An arginine juts from a loop just past a helix, with a lysine before it and a phenylalanine two residues on. It marks our site on the target, RNA polymerase factor sigma-70 from Clostridium. The binder is an antibody Fv. Every structure and binding change here is a computational prediction, and none has been observed.

Target sequence: MDFNYVEELVYKCRSGDKLSKEKLAQEFRPLIINISKRTFIDGYEIHDLHNECYKSLFKCLELYNLDKHRFVAYATNAIKNNMNDLIKGTY

Starting antibody: VH: QVQLQQSGAELVRPGTSVKISCKASGYTFTSYVIGWVKQRPGHGLEWIGDINPLKNAINYNEKFKGKATLTADTSSSTAYMQLSSLTSEDSAVYFCATSVPKREYWGQGTTLTVSS VL: DIQMTQSSSSFSVSLGDRTTITCKASEDIYNMLAWFQQKPGNAPRLLISGASNLLTGVPSRFSGSGSGKDYTLSITSLQTEDVATYYCQQFTSITETFGGGTKLEIK

Predicted structure:
Amino acid sequence: MDFNYVEELVYKCRSGDKLSKEKLAQEFRPLIINISKRTFIDGYEIHDLHNECYKSLFKCLELYNLDKHRFVAYATNAIKNNMNDLIKGTY
Amino acid sequence: QVQLQQSGAELVRPGTSVKISCKASGYTFTSYVIGWVKQRPGHGLEWIGDINPLKNAINYNEKFKGKATLTADTSSSTAYMQLSSLTSEDSAVYFCATSVPKREYWGQGTTLTVSS
Amino acid sequence: DIQMTQSSSSFSVSLGDRTTITCKASEDIYNMLAWFQQKPGNAPRLLISGASNLLTGVPSRFSGSGSGKDYTLSITSLQTEDVATYYCQQFTSITETFGGGTKLEIK
């Protein structure tokens, strides 16, 4: 994942470019697949887990401050924290 | 029954290439990734990479970029790993694996011996 | 890459005993940890994922715990079929990594 390319995609997404949003999702797909493939939560199919990760990514895109440092670190931590909350909240 | 059946043992010379197959049955091949793992004698396990057969989306361990090439043939439900420019460091048992809900299935392993 | 350290390479244990195997990550792995069992000549078997979730068909004498960087596999009332090498593995990053393994041996 190229951090500078991701920052460029985030900037374009915030300017309304839908193609950049799809490309941003593609950049995070390897992480999302890896986290999801061994995560087992009652009531969640693999596609549900992917969807939860993409929701976190796009919420980060909505909330990200372009004057802050690195979107990759911000979004990665949010995706991992959300998935960990789902793992712990299996009750 | 989910099964991953790997191709047989290989004895090859340094500098050549080999292609190991992993035939899947008993589940929808395109719904789950196939992962590949290396185990050298007396060593632990190393993850090589994963392939999503539906989208040809591949994740590689950086150590294996240029060494391993992952492919999948959806018509035969078979994943492949090609190892190139073989050296003695490539002598190992290689496994394929897939995770489905609450279960993980592994192939039986393919022993590769690279002998000068 | 995230380094996974299993501090003990082997234990000698008695049948019926309780034993624990530890695994330390170089950074937080968010409970995205798996435990594998491997017997000689066989493929690894996934026992536990998500740090504490037992897979189907795994005996209840196996349990997992931990958070952050520190994780533990426990086996209560050790049986002969539990003699194996145990690996931890993180799946929180793009590159998966395994611990070096811990071999259980019978006294």
């Amino acid at each position: 994942m190229d951090f500078n390319y991701v920052e460029e995609l985030v900037y374009k997404c915030r300017s309304g470019d839908k193609l950049s949003k799809e490309k941003l999702a593609q950049e995070f797909r390897p992480l999302i697949i890896n986290i999801s493939k061994r995560t087992f939560i009652d009531g969640y199919e693999i596609h549900d887990l992917h969807n939860e990760c993409y929701k976190s990514l796009f919420k980060c895109l909505e909330l990200y401050n372009l004057d802050k440092h690195r979107f990759v670190a911000y979004a990665t931590n949010a995706i991992k924290n959300n998935m960990n909350d789902l793992i712990k909240g299996t009750y | 029954q989910v099964q991953l059946q790997q191709s047989g043992a290989e004895l090859v010379r340094p500098g050549t290439s080999v292609k190991i197959s992993c035939k899947a049955s008993g589940y929808t091949f395109t719904s789950y990734v196939i992962g590949w793992v290396k185990q050298r004698p007396g060593h632990g396990l190393e993850w090589i990479g994963d392939i999503n057969p539906l989208k040809n989306a591949i994740n590689y361990n950086e150590k294996f970029k240029g060494k391993a090439t992952l492919t999948a043939d959806t018509s035969s439900s078979t994943a492949y790993m090609q190892l190139s420019s073989l050296t003695s460091e490539d002598s190992a048992v290689y496994f394929c694996a897939t995770s489905v809900p609450k279960r993980e299935y592994w192939g039986q392993g393919t022993t590769l011996t690279v002998s000068s | 890459d995230i380094q996974m350290t299993q501090s003990s390479s082997s234990f000698s244990v008695s049948l019926g005993d309780r034993t624990t195997i530890t695994c330390k990550a170089s950074e937080d792995i968010y409970n995205m940890l798996a435990w594998f069992q491997q017997k000689p000549g066989n493929a690894p078997r996934l026992l536990i994922s998500g740090a504490s979730n037992l897979l189907t068909g795994v005996p209840s004498r196996f349990s997992g715990s931990g958070s952050g960087k520190d994780y533990t596999l426990s086996i209560t009332s050790l049986q002969t079929e539990d003699v194996a090498t145990y690996y931890c593995q993180q799946f929180t990053s793009i590159t998966e990594t395994f611990g070096g393994g811990t071999k259980l041996e019978i006294k």

H: and L: mark the antibody's heavy and light chains, each numbered sequentially, and residues without a prefix belong to the target. At the outset, that arginine, Arg38, pairs with H:Glu104 and L:Glu96. Each mutant is compared with the working design, initially the starting antibody.

What does L:Tyr30Leu + L:Met32Phe + L:Phe91Tyr do? Predicted affinity falls steeply. In CDR-L1, the leucine reaches Asn77 but gives up the tyrosine's contact with Asn81, the phenylalanine misses Met83, and neighbouring L:Asn31 lets go of Asn84. In CDR-L3, the new tyrosine keeps Arg38 but loses Ile35. Looser packing against the helices may be the cause, though no single replacement can be blamed.

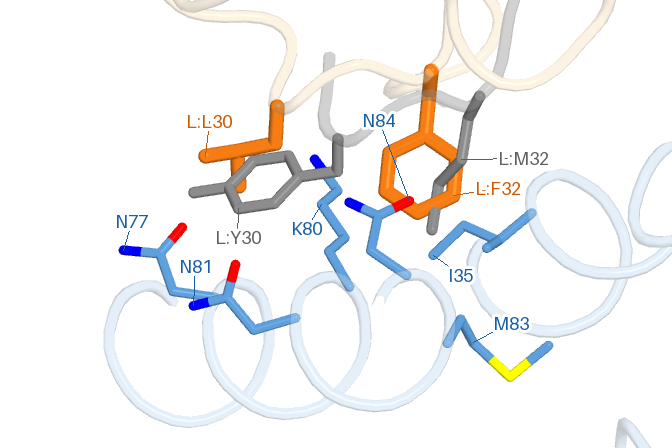
L:Tyr30Leu and L:Met32Phe beside Ile35, Lys80, Met83 and Asn84, with old side chains gray, new ones orange and target residues blue. The close-ups each come from a single predicted structure, whose polar contacts are dashed; only those that persist from model to model count as bonds in the text.

How about H:Ser31Lys + H:Asn59Phe? The predicted effect is positive, and this becomes the working design. The CDR-H1 serine had no lasting contact, whereas lysine forms a salt bridge with Glu45 and rests against Ile46. In CDR-H2, phenylalanine trades a hydrogen bond to the Pro30 backbone for nonpolar contact spanning Pro30 and Ile33. Both suit their surroundings, and either could supply the gain.

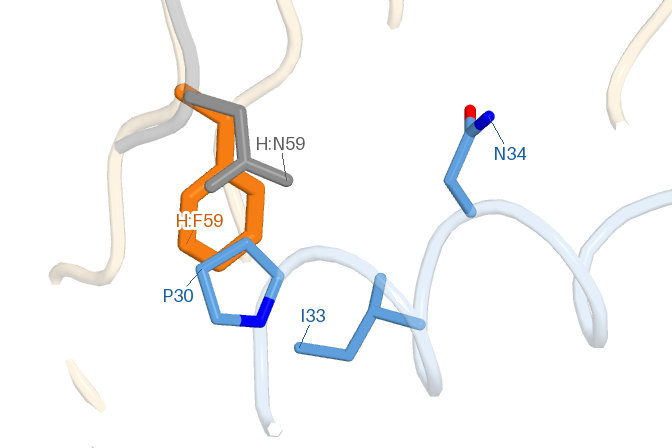
H:Asn59Phe near Pro30, Ile33 and Asn34.

What happens with H:Lys102Ser in CDR-H3? It is predicted to be harmful. The lysine made a salt bridge with Asp42, while the short, neutral serine only grazes Phe40. The lost reach and charge probably both count.

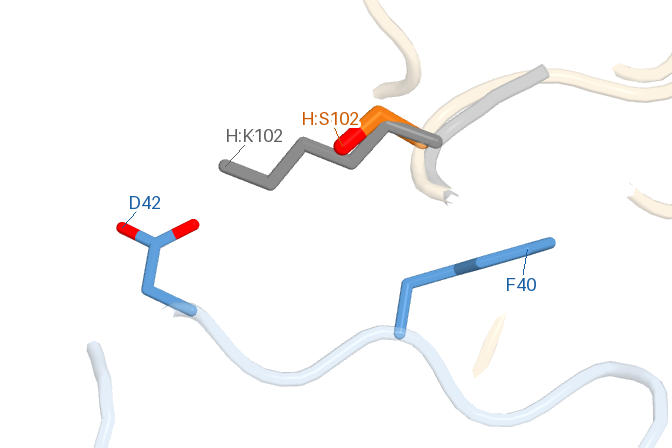
H:Lys102Ser with Phe40 and Asp42.

And L:Gly50Ser + L:Leu55Asn, both in CDR-L2? The pair is expected to reduce affinity greatly, and the complex cannot be modelled reliably. The glycine lay at the edge of Ile87, and the leucine against Phe40. A polar amide may be a poor partner for that ring, but there are no new contacts to check the idea against.

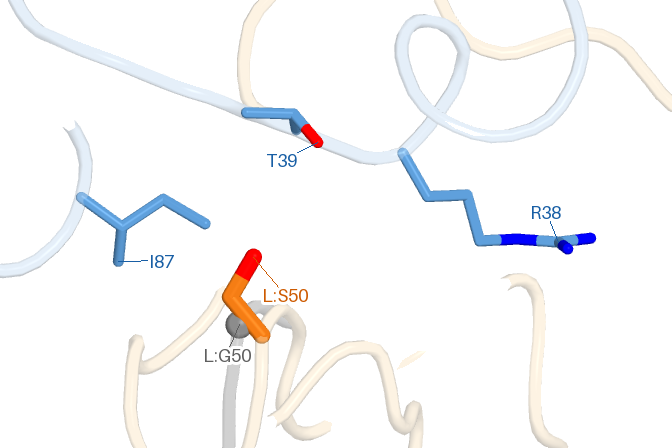
L:Gly50Ser near Arg38, Thr39 and Ile87.

Where does L:Tyr30Gly + L:Met32Leu take us? Predicted affinity plunges, and the antibody finds no convincing placement. The tyrosine had hydrogen-bonded to Asn77 and covered Lys80, Asn81 and Asn84, while the methionine touched Ile35, Lys80 and Met83. Glycine removes a whole side chain and leucine shortens the other's reach, plausibly leaving this surface underfilled.

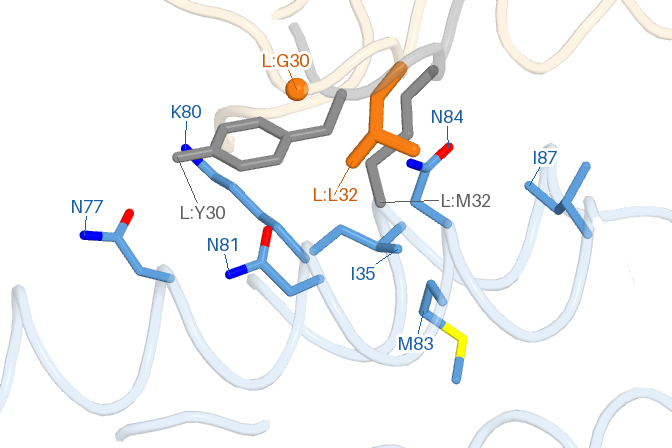
L:Tyr30Gly and L:Met32Leu facing Ile35, Asn77, Lys80, Met83 and Asn84.

What would you expect of H:Ser99Arg? The predicted effect is strongly negative, with no dependable binding geometry. This small CDR-H3 residue sat against Phe40. Arginine would bring bulk and positive charge close to Lys37 and Arg38, so crowding or repulsion is a reasonable guess.

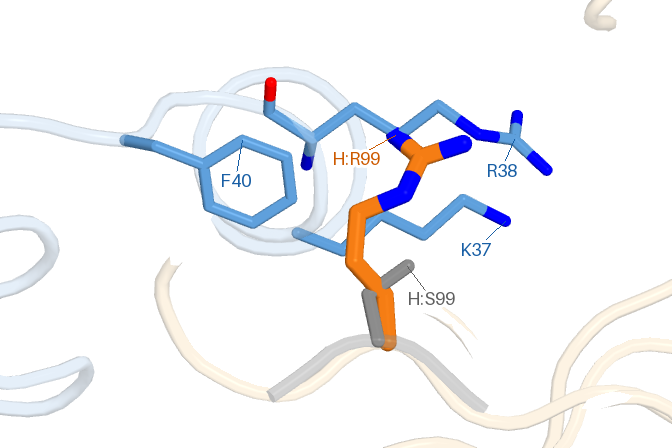
H:Ser99Arg laid onto the earlier design's pose, with Lys37, Arg38 and Phe40.

How does H:Val33Ala + L:Tyr30Asp + L:Gly50Leu fare? It is predicted to be very harmful. Alanine loses the valine's faint contacts with Ile33 and Lys37. Aspartate gains a salt bridge with Lys80, and leucine reaches Thr39 and Ile87. Yet the tyrosine's contacts with Asn77, Asn81 and Asn84 vanish, L:Asn31 leaves Asn84, and L:Met32 leaves Met83. The new contacts apparently cannot repay such broad losses.

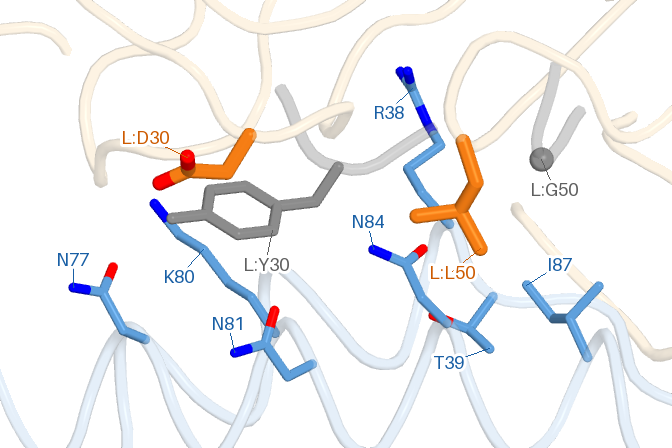
L:Tyr30Asp and L:Gly50Leu among Thr39, Asn77, Lys80, Asn84 and Ile87.

What follows from H:Lys102Gln + L:Leu55Ile + L:Phe91Arg? A large fall in predicted affinity, and no trustworthy model of the complex. Glutamine removes the charge that paired with Asp42, isoleucine reshapes a contact with Phe40, and arginine replaces a ring lying against Ile35 and Arg38. Setting arginine beside arginine looks costly, but the three effects cannot be separated.

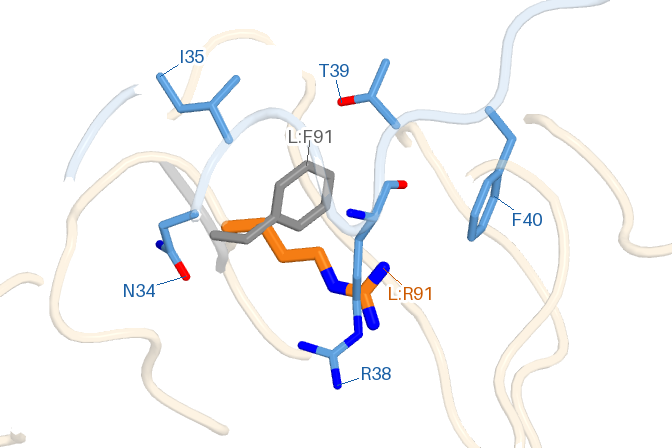
L:Phe91Arg laid onto the earlier design's pose, near Asn34, Ile35 and Arg38.

Suppose we make H:Arg103Pro + L:Thr92Lys? This is expected to reduce affinity sharply, and the docking becomes uncertain. The arginine only brushed Phe40, while the threonine's backbone hydrogen-bonded to Lys80. Proline might distort CDR-H3, and lysine might repel Lys80, though neither can be confirmed.

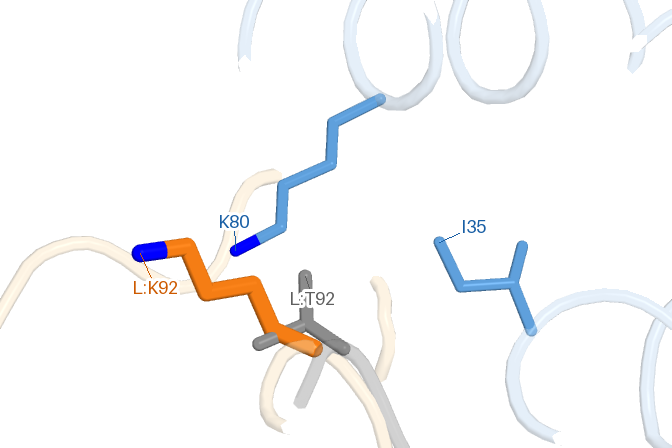
L:Thr92Lys laid onto the earlier design's pose, with Ile35 and Lys80.

What comes of H:Asn52Glu in CDR-H2? Predicted affinity rises, and the working design takes on the replacement. Asparagine hardly reached Ile33. The longer glutamate lies along both Ile33 and Arg29 and forms a salt bridge with the latter. Supplying that arginine with an opposite charge probably explains the gain, even with the positive H:Lys55 nearby.

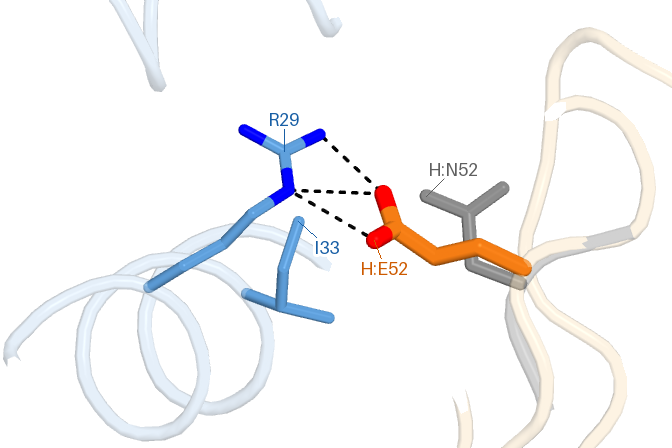
H:Asn52Glu beside Arg29 and Ile33.

Now, what about L:Met32Phe + L:Phe91Val + L:Thr92Ser? The combination is predicted to be helpful, and all three enter the working design. Phenylalanine keeps the methionine's contacts with Ile35, Lys80 and Met83 and adds Asn84, although L:Asn31 loses its hydrogen bond there. Valine touches Asn34 in place of Ile35 and Arg38. Serine retains the backbone hydrogen bond to Lys80 and adds another through its side chain.

Recall that L:Met32Phe also appeared in the first mutant, with different companions. Perhaps its ring fits when L:91 shrinks, or when L:Tyr30 stays.

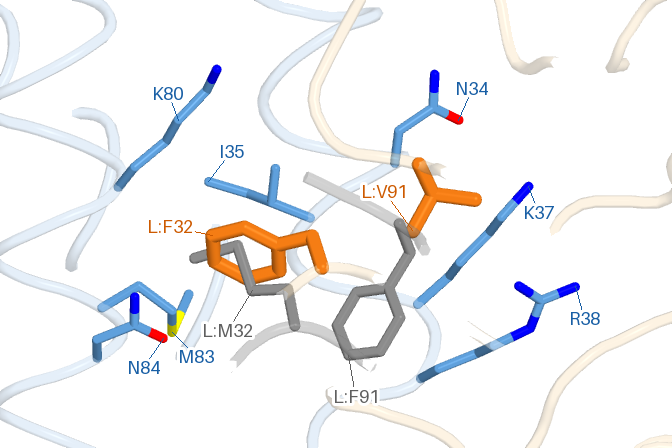
L:Met32Phe and L:Phe91Val around Asn34, Ile35, Arg38, Lys80, Met83 and Asn84.

Which way does L:Phe32Leu + L:Ile94Leu go? Its predicted effect is heavily negative. At L:32, leucine holds Ile35 and Lys80 but loses Met83 and Asn84. At L:94, it keeps Pro30, Leu31 and the backbone bond to Asn34 but loses Met1. L:Asn31 regains Asn84, while several heavy-chain contacts slip. All these side chains are nonpolar, so shape seems to be what matters.

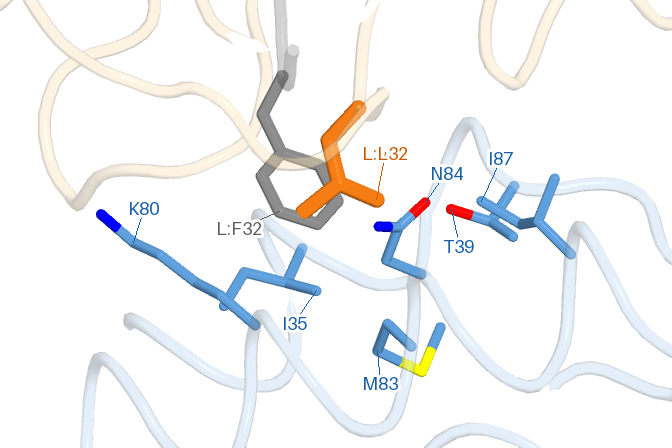
L:Phe32Leu with Ile35, Lys80, Met83 and Asn84.

What is the result of H:Asp50Gln + L:Ala34Phe + L:Ser92Ala? Predicted affinity drops a long way. In CDR-H2, the salt bridge with Lys37 gives way to neutral hydrogen bonds with Lys37 and Asn34, and H:Phe59 leaves Arg29 and Ile33. The new CDR-L1 ring presses on Arg38, which alanine had only skimmed, while framework residue L:Phe36 loses that contact. Alanine at L:92 forfeits the side-chain bond to Lys80. Weaker pairing with the two lysines could contribute, as could crowding at Arg38.

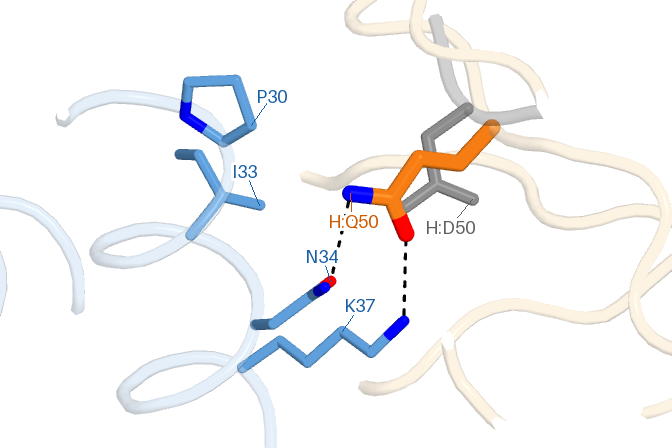
H:Asp50Gln near Ile33, Asn34 and Lys37.

And if we try H:Asp50Tyr + L:Phe32Arg + L:Val91Leu? These are predicted to be severely harmful. Tyrosine meets Ile33 but abandons the Lys37 salt bridge. Arginine exchanges the ring's packing for hydrogen bonds to Thr39, Asn84 and the backbones of Ile35 and Lys80. Leucine shifts from Asn34 to Lys37 and Arg38. Losing a negative charge and adding a positive one probably suits this basic surface poorly, despite the new bonds.

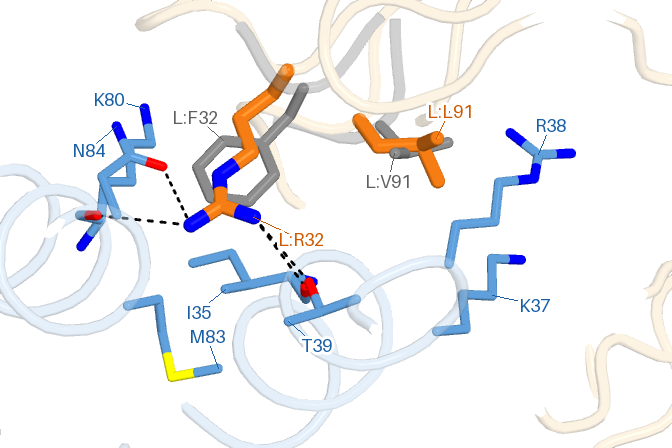
L:Phe32Arg and L:Val91Leu amid Ile35, Lys37, Arg38, Lys80 and Asn84.

What does H:Glu104Leu do in CDR-H3? It is expected to reduce affinity. Leucine still touches Arg38 but cannot form the glutamate's salt bridge. H:Ser99 picks up a hydrogen bond to the arginine, while H:Pro101 and H:Lys102 leave Phe40. With only one replacement involved, this is good evidence that the model favors a negative charge here.

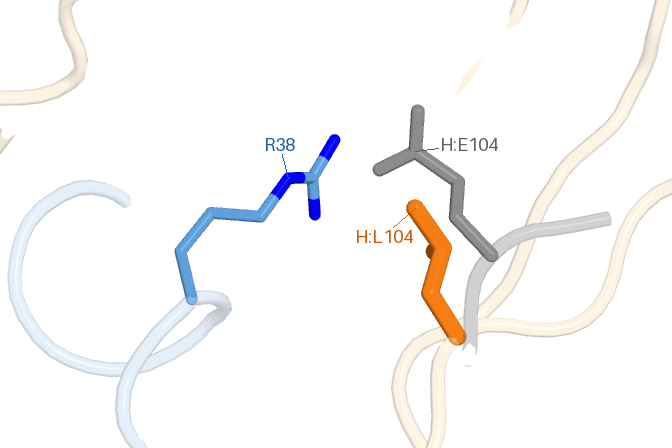
H:Glu104Leu against Arg38.

The best design overall therefore carries H:Ser31Lys + H:Asn52Glu + H:Asn59Phe + L:Met32Phe + L:Phe91Val + L:Thr92Ser. Its predicted affinity is far above the starting antibody's, and its interface is modelled with confidence.

Final antibody: VH: QVQLQQSGAELVRPGTSVKISCKASGYTFTKYVIGWVKQRPGHGLEWIGDIEPLKNAIFYNEKFKGKATLTADTSSSTAYMQLSSLTSEDSAVYFCATSVPKREYWGQGTTLTVSS VL: DIQMTQSSSSFSVSLGDRTTITCKASEDIYNFLAWFQQKPGNAPRLLISGASNLLTGVPSRFSGSGSGKDYTLSITSLQTEDVATYYCQQVSSITETFGGGTKLEIK

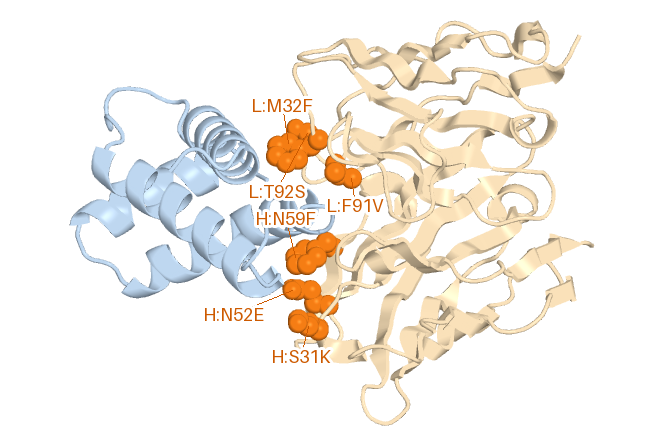
The whole final complex, with the target pale blue, the binder pale orange and side chains that differ from the start as orange spheres.

So what does this target want from a binder? The predictions favor acidic partners for its basic residues: H:Glu52 for Arg29, H:Glu104 for Arg38, and H:Asp50 with L:Glu96 for Lys37. The first two have the clearest support, from single replacements. Lysine is favored over serine at H:102, although it ends up against Phe40 rather than paired with Asp42, and H:Lys31 complements Glu45.

The remaining preferences come from combined replacements and are less certain. The predictions favor aromatic cover from H:Phe59 over Pro30 and Ile33, from L:Tyr30 along Asn77 to Asn84, and from L:Phe32 over Ile35 and Met83. Beside these sit a compact valine at L:91, a small hydroxyl at L:92 for Lys80, and isoleucine at L:94 against Pro30 and Leu31. They argue against stripping the acids, shrinking the CDR-L1 rings, or placing bulky positive side chains near Lys37, Arg38 and Lys80.